# Reading the interface between a nanobody and ThiS

An isoleucine on a short helix, next to a tyrosine and among acidic side chains, marks the site studied here. The target is ThiS from Geovibrionaceae, a small sulfur carrier in thiamine biosynthesis, and the binder is a nanobody (VHH) of 113 residues.

Target sequence: MEITLNGEKVNLEKSYSLNQIIDIYDMNRETVVVEVNGNLPEKTEYDTIYPTEGDVIELIRFVGGG

Starting nanobody: DVQLVESGGGLVQPGGSLRLSCAASESISIYYSRAWYRQGPGEQRELVAVISSNGMAAYADSVKGRFTISRDNAKNMVYLLMSNLRPEDTAVYYCNRPDYRPWGQGTQVTVSS

This is the structural model for those sequences.
Amino acid sequence: MEITLNGEKVNLEKSYSLNQIIDIYDMNRETVVVEVNGNLPEKTEYDTIYPTEGDVIELIRFVGGG
Amino acid sequence: DVQLVESGGGLVQPGGSLRLSCAASESISIYYSRAWYRQGPGEQRELVAVISSNGMAAYADSVKGRFTISRDNAKNMVYLLMSNLRPEDTAVYYCNRPDYRPWGQGTQVTVSS
Repeated sequence: MEITLNGEKVNLEKSYSLNQIIDIYDMNRETVVVEVNGNLPEKTEYDTIYPTEGDVIELIRFVGGG
Repeated sequence: DVQLVESGGGLVQPGGSLRLSCAASESISIYYSRAWYRQGPGEQRELVAVISSNGMAAYADSVKGRFTISRDNAKNMVYLLMSNLRPEDTAVYYCNRPDYRPWGQGTQVTVSS
């Protein structure tokens, strides 16, 4: 399944929820904000929203570099 | 302190296959995602594949259908099976947590006739 993740085309091996995608990239579920096709779902929905082919996902984390 | 050591690189012909290995020094490493990155001559480092602790995986579009990431938590190992290799896959390949430092020395993959 192909999505655009943070501006890059990425192929997910399976259908994953937003929280699972956060886990794949080893990010913190508590501090990451997810934007799906320009919309900001509630964090309580992250376990139930599964991106589909062609979706545009932004993972926005508030962690300083290095 | 967990050390990650990449191995398995080499010189291979176009269309060939290689399996890269990423060995971790401690079992705590099984709780983290692992990513393979690559950096070709004069290029920026590129995320190639990533796998979560429970086996969820994602790939760069450039390697879709040719590369497979896997892990064996009993052995503290992560692998990258590369098939149908192309000259543009020539790079130093690095294993680390996604977006984490420091980087290891990497393993050189050269795809050339």

All structures and binding changes here come from a model's assessment of each variant, so they are computed rather than measured. Numbering runs sequentially along each chain and follows no antibody scheme.

The isoleucine is target I24. In the starting design, binder V50, S52 and M56 of CDR2 gather around it, while binder A57 and Y59 pair their backbones with target E13 and N11, along a strand and the loop after it. Binder S33 of CDR1 and R97 and P98 of CDR3 meet the end of the helix around target D26. Each step is compared with the baseline, the best design up to that point.

## The loops around the target helix

Step 1. With M56H, the predicted association with the target seems to deteriorate sharply. Binder M56 lies against target Y16, Q20 and I24, whereas the histidine variant cannot be placed reliably. A flexible, nonpolar methionine may fit this patch in a way that a rigid, more polar ring cannot. The starting design remains the baseline.

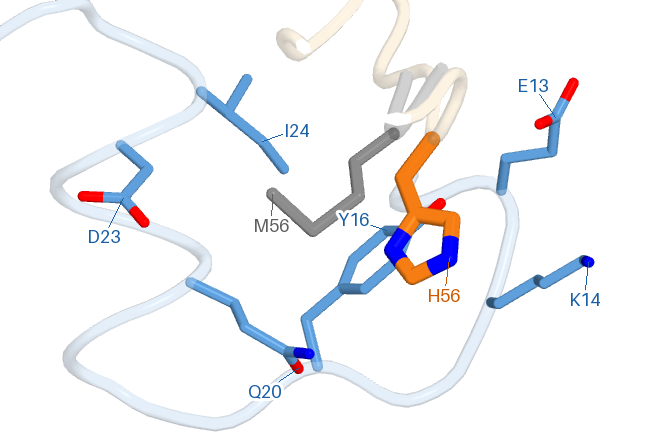
M56H, laid onto the earlier pose near target Y16, Q20 and I24, with the old side chain in gray, the new one in orange and target residues in blue. These views use one predicted model apiece and draw its polar contacts as dashes; a bond that most other predictions lack is treated as absent in the text.

Step 2. Under S52P and R101K, the modelled affinity moves far downward. Binder S52 rests on target I24, while R101 in CDR3 has no consistent partner, and the variant has no dependable pose. Proline may distort CDR2, but the two mutations cannot be judged separately, and both are dropped.

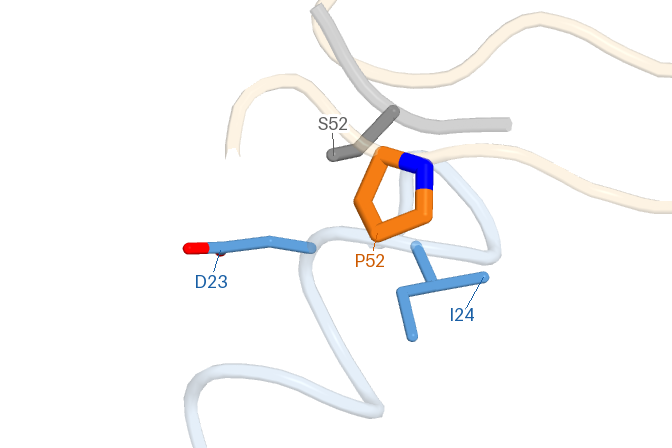
S52P, laid onto the earlier pose beside target D23 and I24.

Step 3. Basically, S33V pushes predicted binding steeply downward. Binder S33 hydrogen-bonds to the backbone of target D23 and I24, and with valine the placement becomes uncertain. The end of a helix exposes carbonyl groups that a hydroxyl can satisfy and a valine side chain cannot, which plausibly explains the loss. Serine stays.

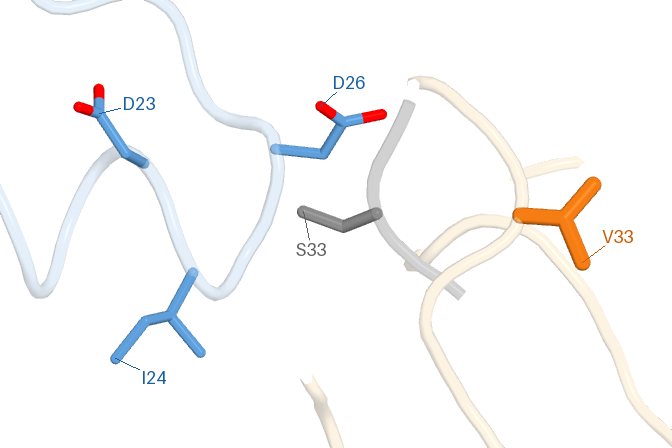
S33V, superposed on the earlier pose with target D23, I24 and D26.

Step 4. The computed affinity conferred by V50T and D99F trails that of the baseline. Binder T50 still touches target I24 and Y25, as valine does. In CDR3, D99 forms a salt bridge with target R61, whereas F99 lies against target Y25 and M27. The cost could come from the lost charge pair, from a hydroxyl on a nonpolar patch, or from both. Neither mutation is kept.

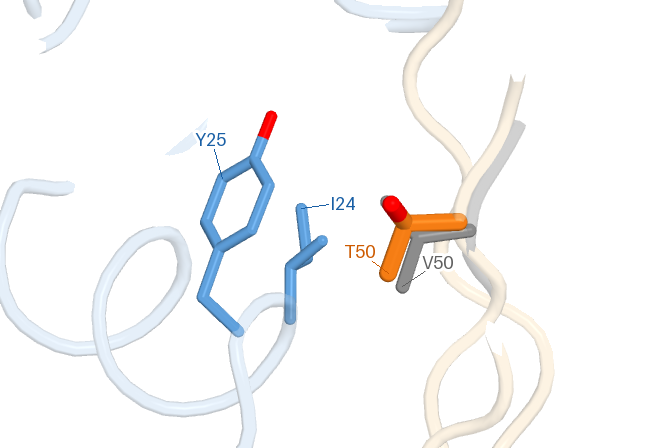
V50T beside target I24 and Y25.

## CDR3, CDR1 and the flanks of the site

Step 5. P98E with R101S probably impairs binding severely, according to the prediction. Binder P98 sits against target Y25 and D26, R101 has no lasting contact, and the variant finds no convincing pose. Glutamate might be repelled by target D26, although this pair does not isolate that effect. The baseline stands.

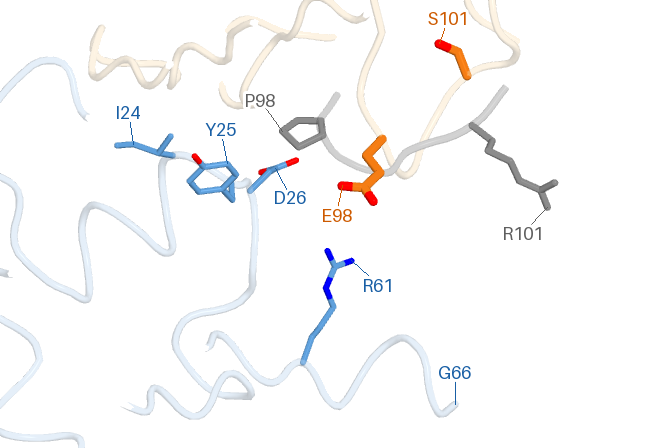
P98E and R101S, with target I24, Y25, D26 and R61.

Step 6. Once Y59W and P98R are in the sequence, affinity is expected to be much lower. In the baseline, binder Y59 pairs its backbone with target N11, and P98 touches target Y25 and D26. Both replacements are bulkier and might crowd their surroundings, but without a trustworthy pose the cause stays open. Both are discarded.

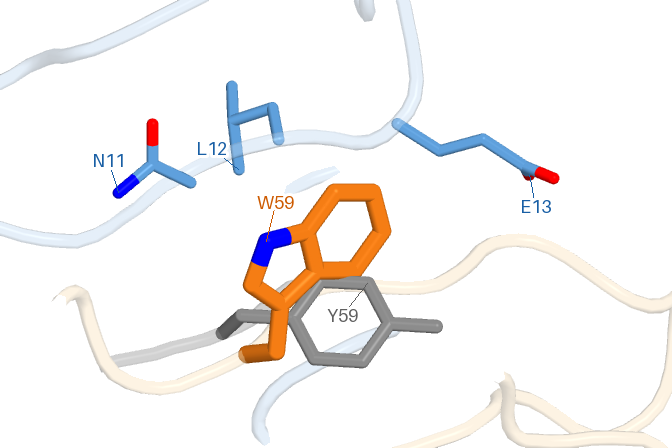
Y59W alongside target N11, L12 and E13.

Step 7. With Y32L, the modelled association seems to weaken greatly. Binder Y32 in CDR1 only grazes target D26, yet the leucine variant has no reliable placement. So faint a contact does not explain the result; the ring may instead support the shape of the loop. Tyrosine is retained.

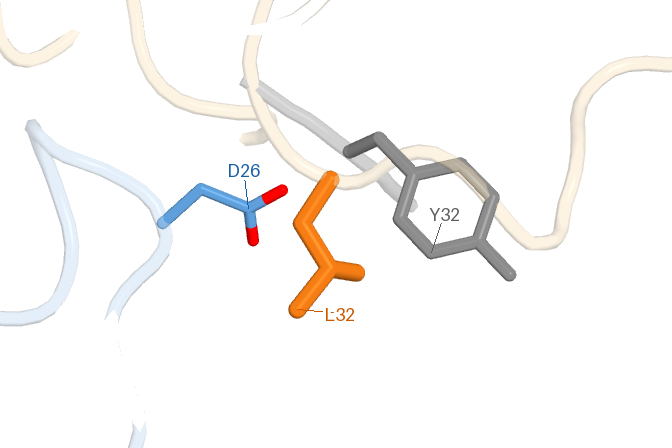
Y32L near target D26.

Step 8. Under Y31L and P98L, the predicted affinity moves upward. Binder position 31 in CDR1 has no stable target contact before or after. L98 keeps proline's contact with target Y25 but leaves D26. Elsewhere, binder S33 trades its packing against target D26 for a hydrogen bond, binder Y59 gains a hydrogen bond to target E13, and binder R97 loses its salt bridge with target D26.

Leucine is a reasonable partner for an aromatic ring, and the new hydrogen bonds may offset the lost charge pair, but neither mutation can claim the gain alone. Both enter the new baseline.

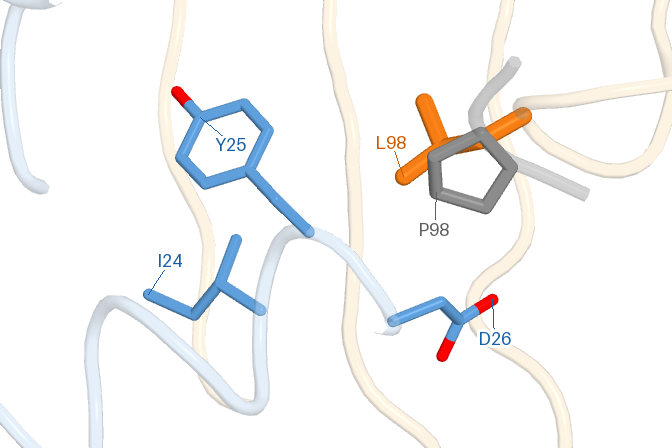
P98L with target I24, Y25 and D26.

Step 9. In short, L98K pushes computed binding downward. Binder K98 touches both Y25 and D26 of the target, where leucine touches only Y25, but no salt bridge appears. Lysine may pay for shedding water without earning a charge pair in return, so a wider contact need not be a better one. L98 stays.

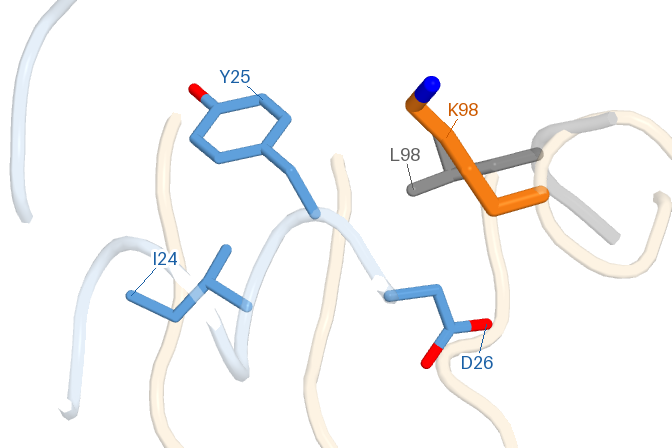
L98K with target I24, Y25 and D26.

## The CDR2 face and its neighbouring loops

Step 10. The affinity predicted for S52N falls far short of the baseline's. Binder S52 fits against target I24, and the asparagine variant cannot be positioned with confidence. Asparagine is polar like serine but larger, so space may be tight here. The earlier variant carrying proline is also compatible with a preference for serine, which is kept.

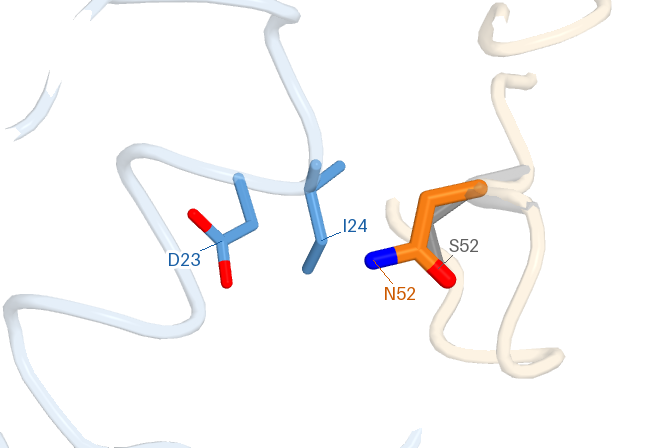
S52N beside target D23 and I24.

Step 11. A58K with Y59D is predicted to impair binding heavily. Binder A58 rests on target L12, while Y59 pairs with the backbone of target N11 and both touches and hydrogen-bonds to target E13. No credible pose emerges for the variant. Lysine may be too long and charged for the spot beside L12, and aspartate may repel E13. Either could be responsible, and the pair is dropped.

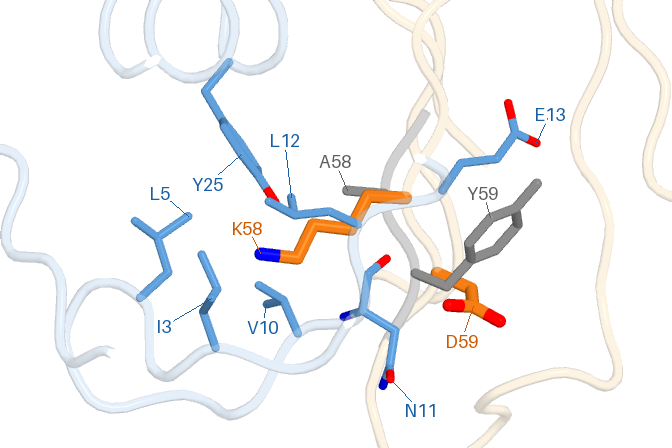
A58K and Y59D, laid onto the earlier pose near target N11, L12, E13 and Y25.

Step 12. Once Y32V and V50N are present, the modelled affinity is far lower. Binder Y32 brushes target D26 and V50 covers target I24 and Y25, but the variant's placement is unresolved. This echoes the earlier variants that remove the ring at 32 or add polarity at 50, without showing which matters more. The baseline is unchanged.

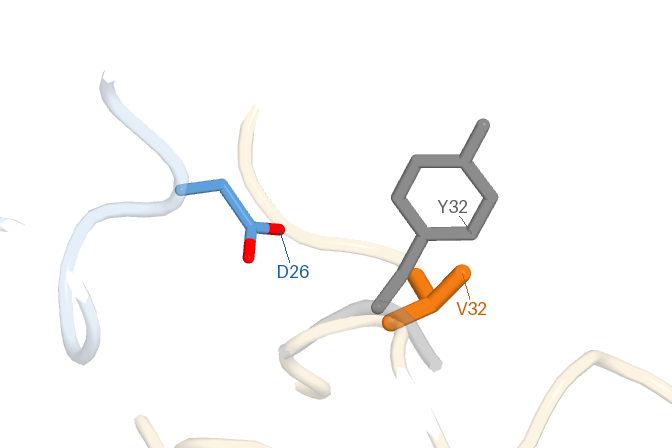
Y32V, superposed on the earlier pose near target D26.

Step 13. With R101T, the computed association seems to improve. Neither arginine nor threonine at this CDR3 position holds a contact with the target, so the contacts offer no explanation. An indirect effect on the loop's conformation is possible. T101 joins L31 and L98 in the baseline.

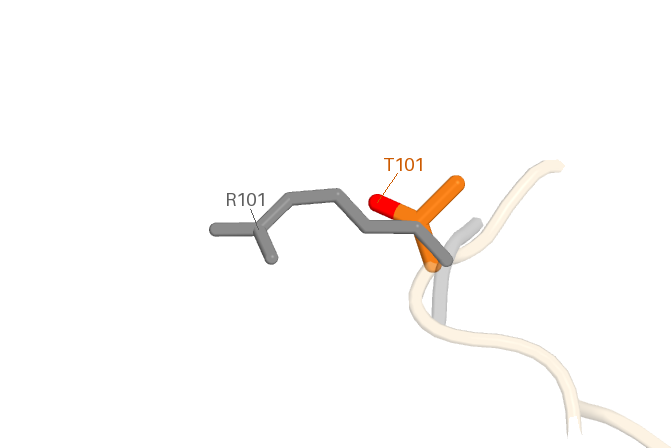
R101T, with no target residue near enough to be drawn.

Step 14. Under V50Y, the expected affinity drops a long way. Binder V50 lies on target I24 and Y25, whereas Y50 appears in a different pose, hydrogen-bonding to target E35 and lying against E35 and I60. The ring probably does not fit in valine's space, and its new contacts come at the price of the original arrangement. Valine stays.

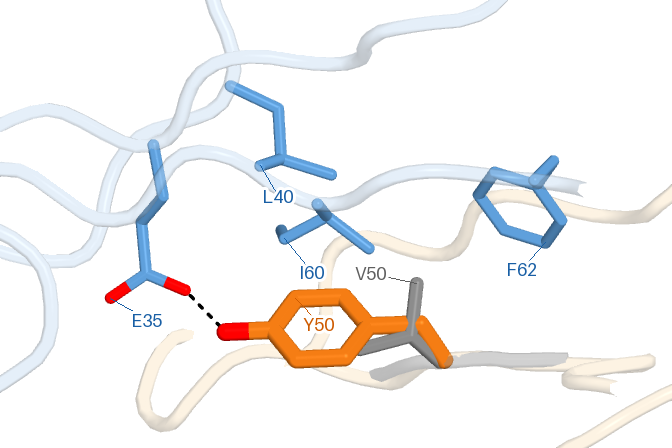
V50Y, with the old binder laid onto the new pose near target E35, L40, I60 and F62.

Step 15. Together, V50I and Y59P push predicted binding far downward. The baseline has binder V50 on target I24 and Y25, and Y59 along target N11 and E13; the variant has no secure pose. Proline lacks the amide hydrogen used in backbone pairing and cannot replace tyrosine's side chain, while even isoleucine's extra carbon might crowd position 50. The effects are not separated, and neither mutation is adopted.

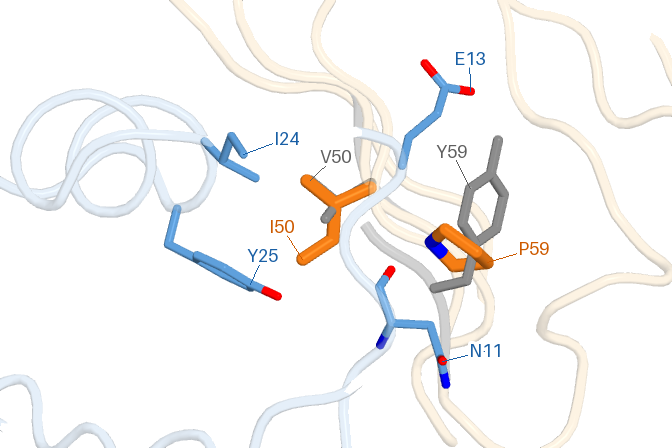
V50I and Y59P, laid onto the earlier pose with target N11, E13, I24 and Y25.

Step 16. The modelled affinity conferred by A58Y trails the baseline's by a wide margin. Binder A58 sets its methyl group against target L12, and with tyrosine the complex cannot be reliably placed. Limited room is the likely reason, which also fits the earlier variant with lysine here. Alanine is retained.

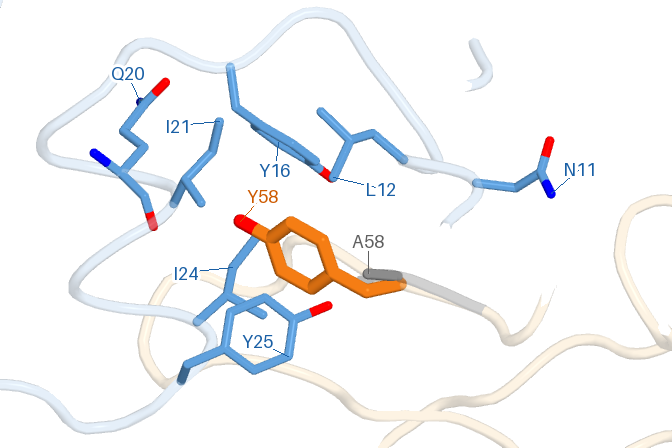
A58Y, superposed on the earlier pose among target L12, Y16, I21, I24 and Y25.

Step 17. A57N probably impairs binding greatly, as modelled. Like alanine, binder N57 pairs its backbone with target E13, rests against that residue and makes a backbone hydrogen bond to target Y16. It even adds a hydrogen bond to E13. However, binder A58 loses its contact with target L12, and K64 in the binder's framework loses the salt bridge it makes with target E2 in the baseline. Accommodating asparagine may shift the neighbouring interface, and the mutation is not kept.

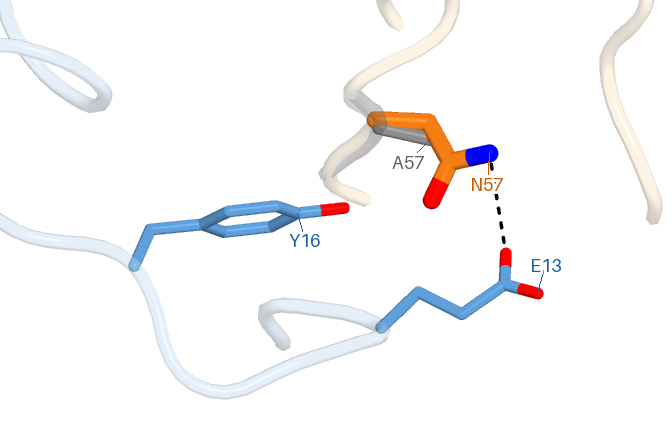
A57N beside target E13 and Y16.

## The interface as a whole

The best design overall carries Y31L, P98L and R101T. It is predicted to bind better than the starting nanobody, and its interface is modelled with moderate confidence.

Final sequence: DVQLVESGGGLVQPGGSLRLSCAASESISILYSRAWYRQGPGEQRELVAVISSNGMAAYADSVKGRFTISRDNAKNMVYLLMSNLRPEDTAVYYCNRLDYTPWGQGTQVTVSS

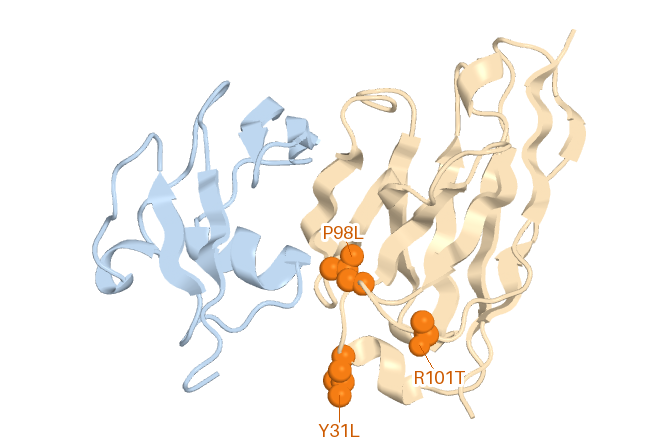
The whole final complex, with the target in pale blue, the binder in pale orange and the side chains changed by Y31L, P98L and R101T as orange spheres.

On the target helix around I24 and Y25, the predictions favor a close, mostly nonpolar fit: a compact valine at binder position 50, a small serine at 52 and a flexible methionine at 56. At the end of the helix they favor a hydroxyl at binder 33, tyrosine at 32, and leucine over lysine at 98. Along target N11 to E13, they favor backbone pairing through binder A57 and Y59, with a small A58 facing target L12. In the binder's framework, D61 and K64 extend this surface to target E2, K9 and N11, though neither is tested by mutation.

Away from the contacts, the predictions prefer threonine to arginine at binder 101, while L31 is supported only in combination with L98. They argue against added bulk at binder 50, 52, 57 and 58, against removing the hydroxyl at 33, and, more tentatively, against added polarity at 50, 56 and 98. An extra hydrogen bond is unlikely to help if it disturbs the fit of CDR2 across the target's strand and helix.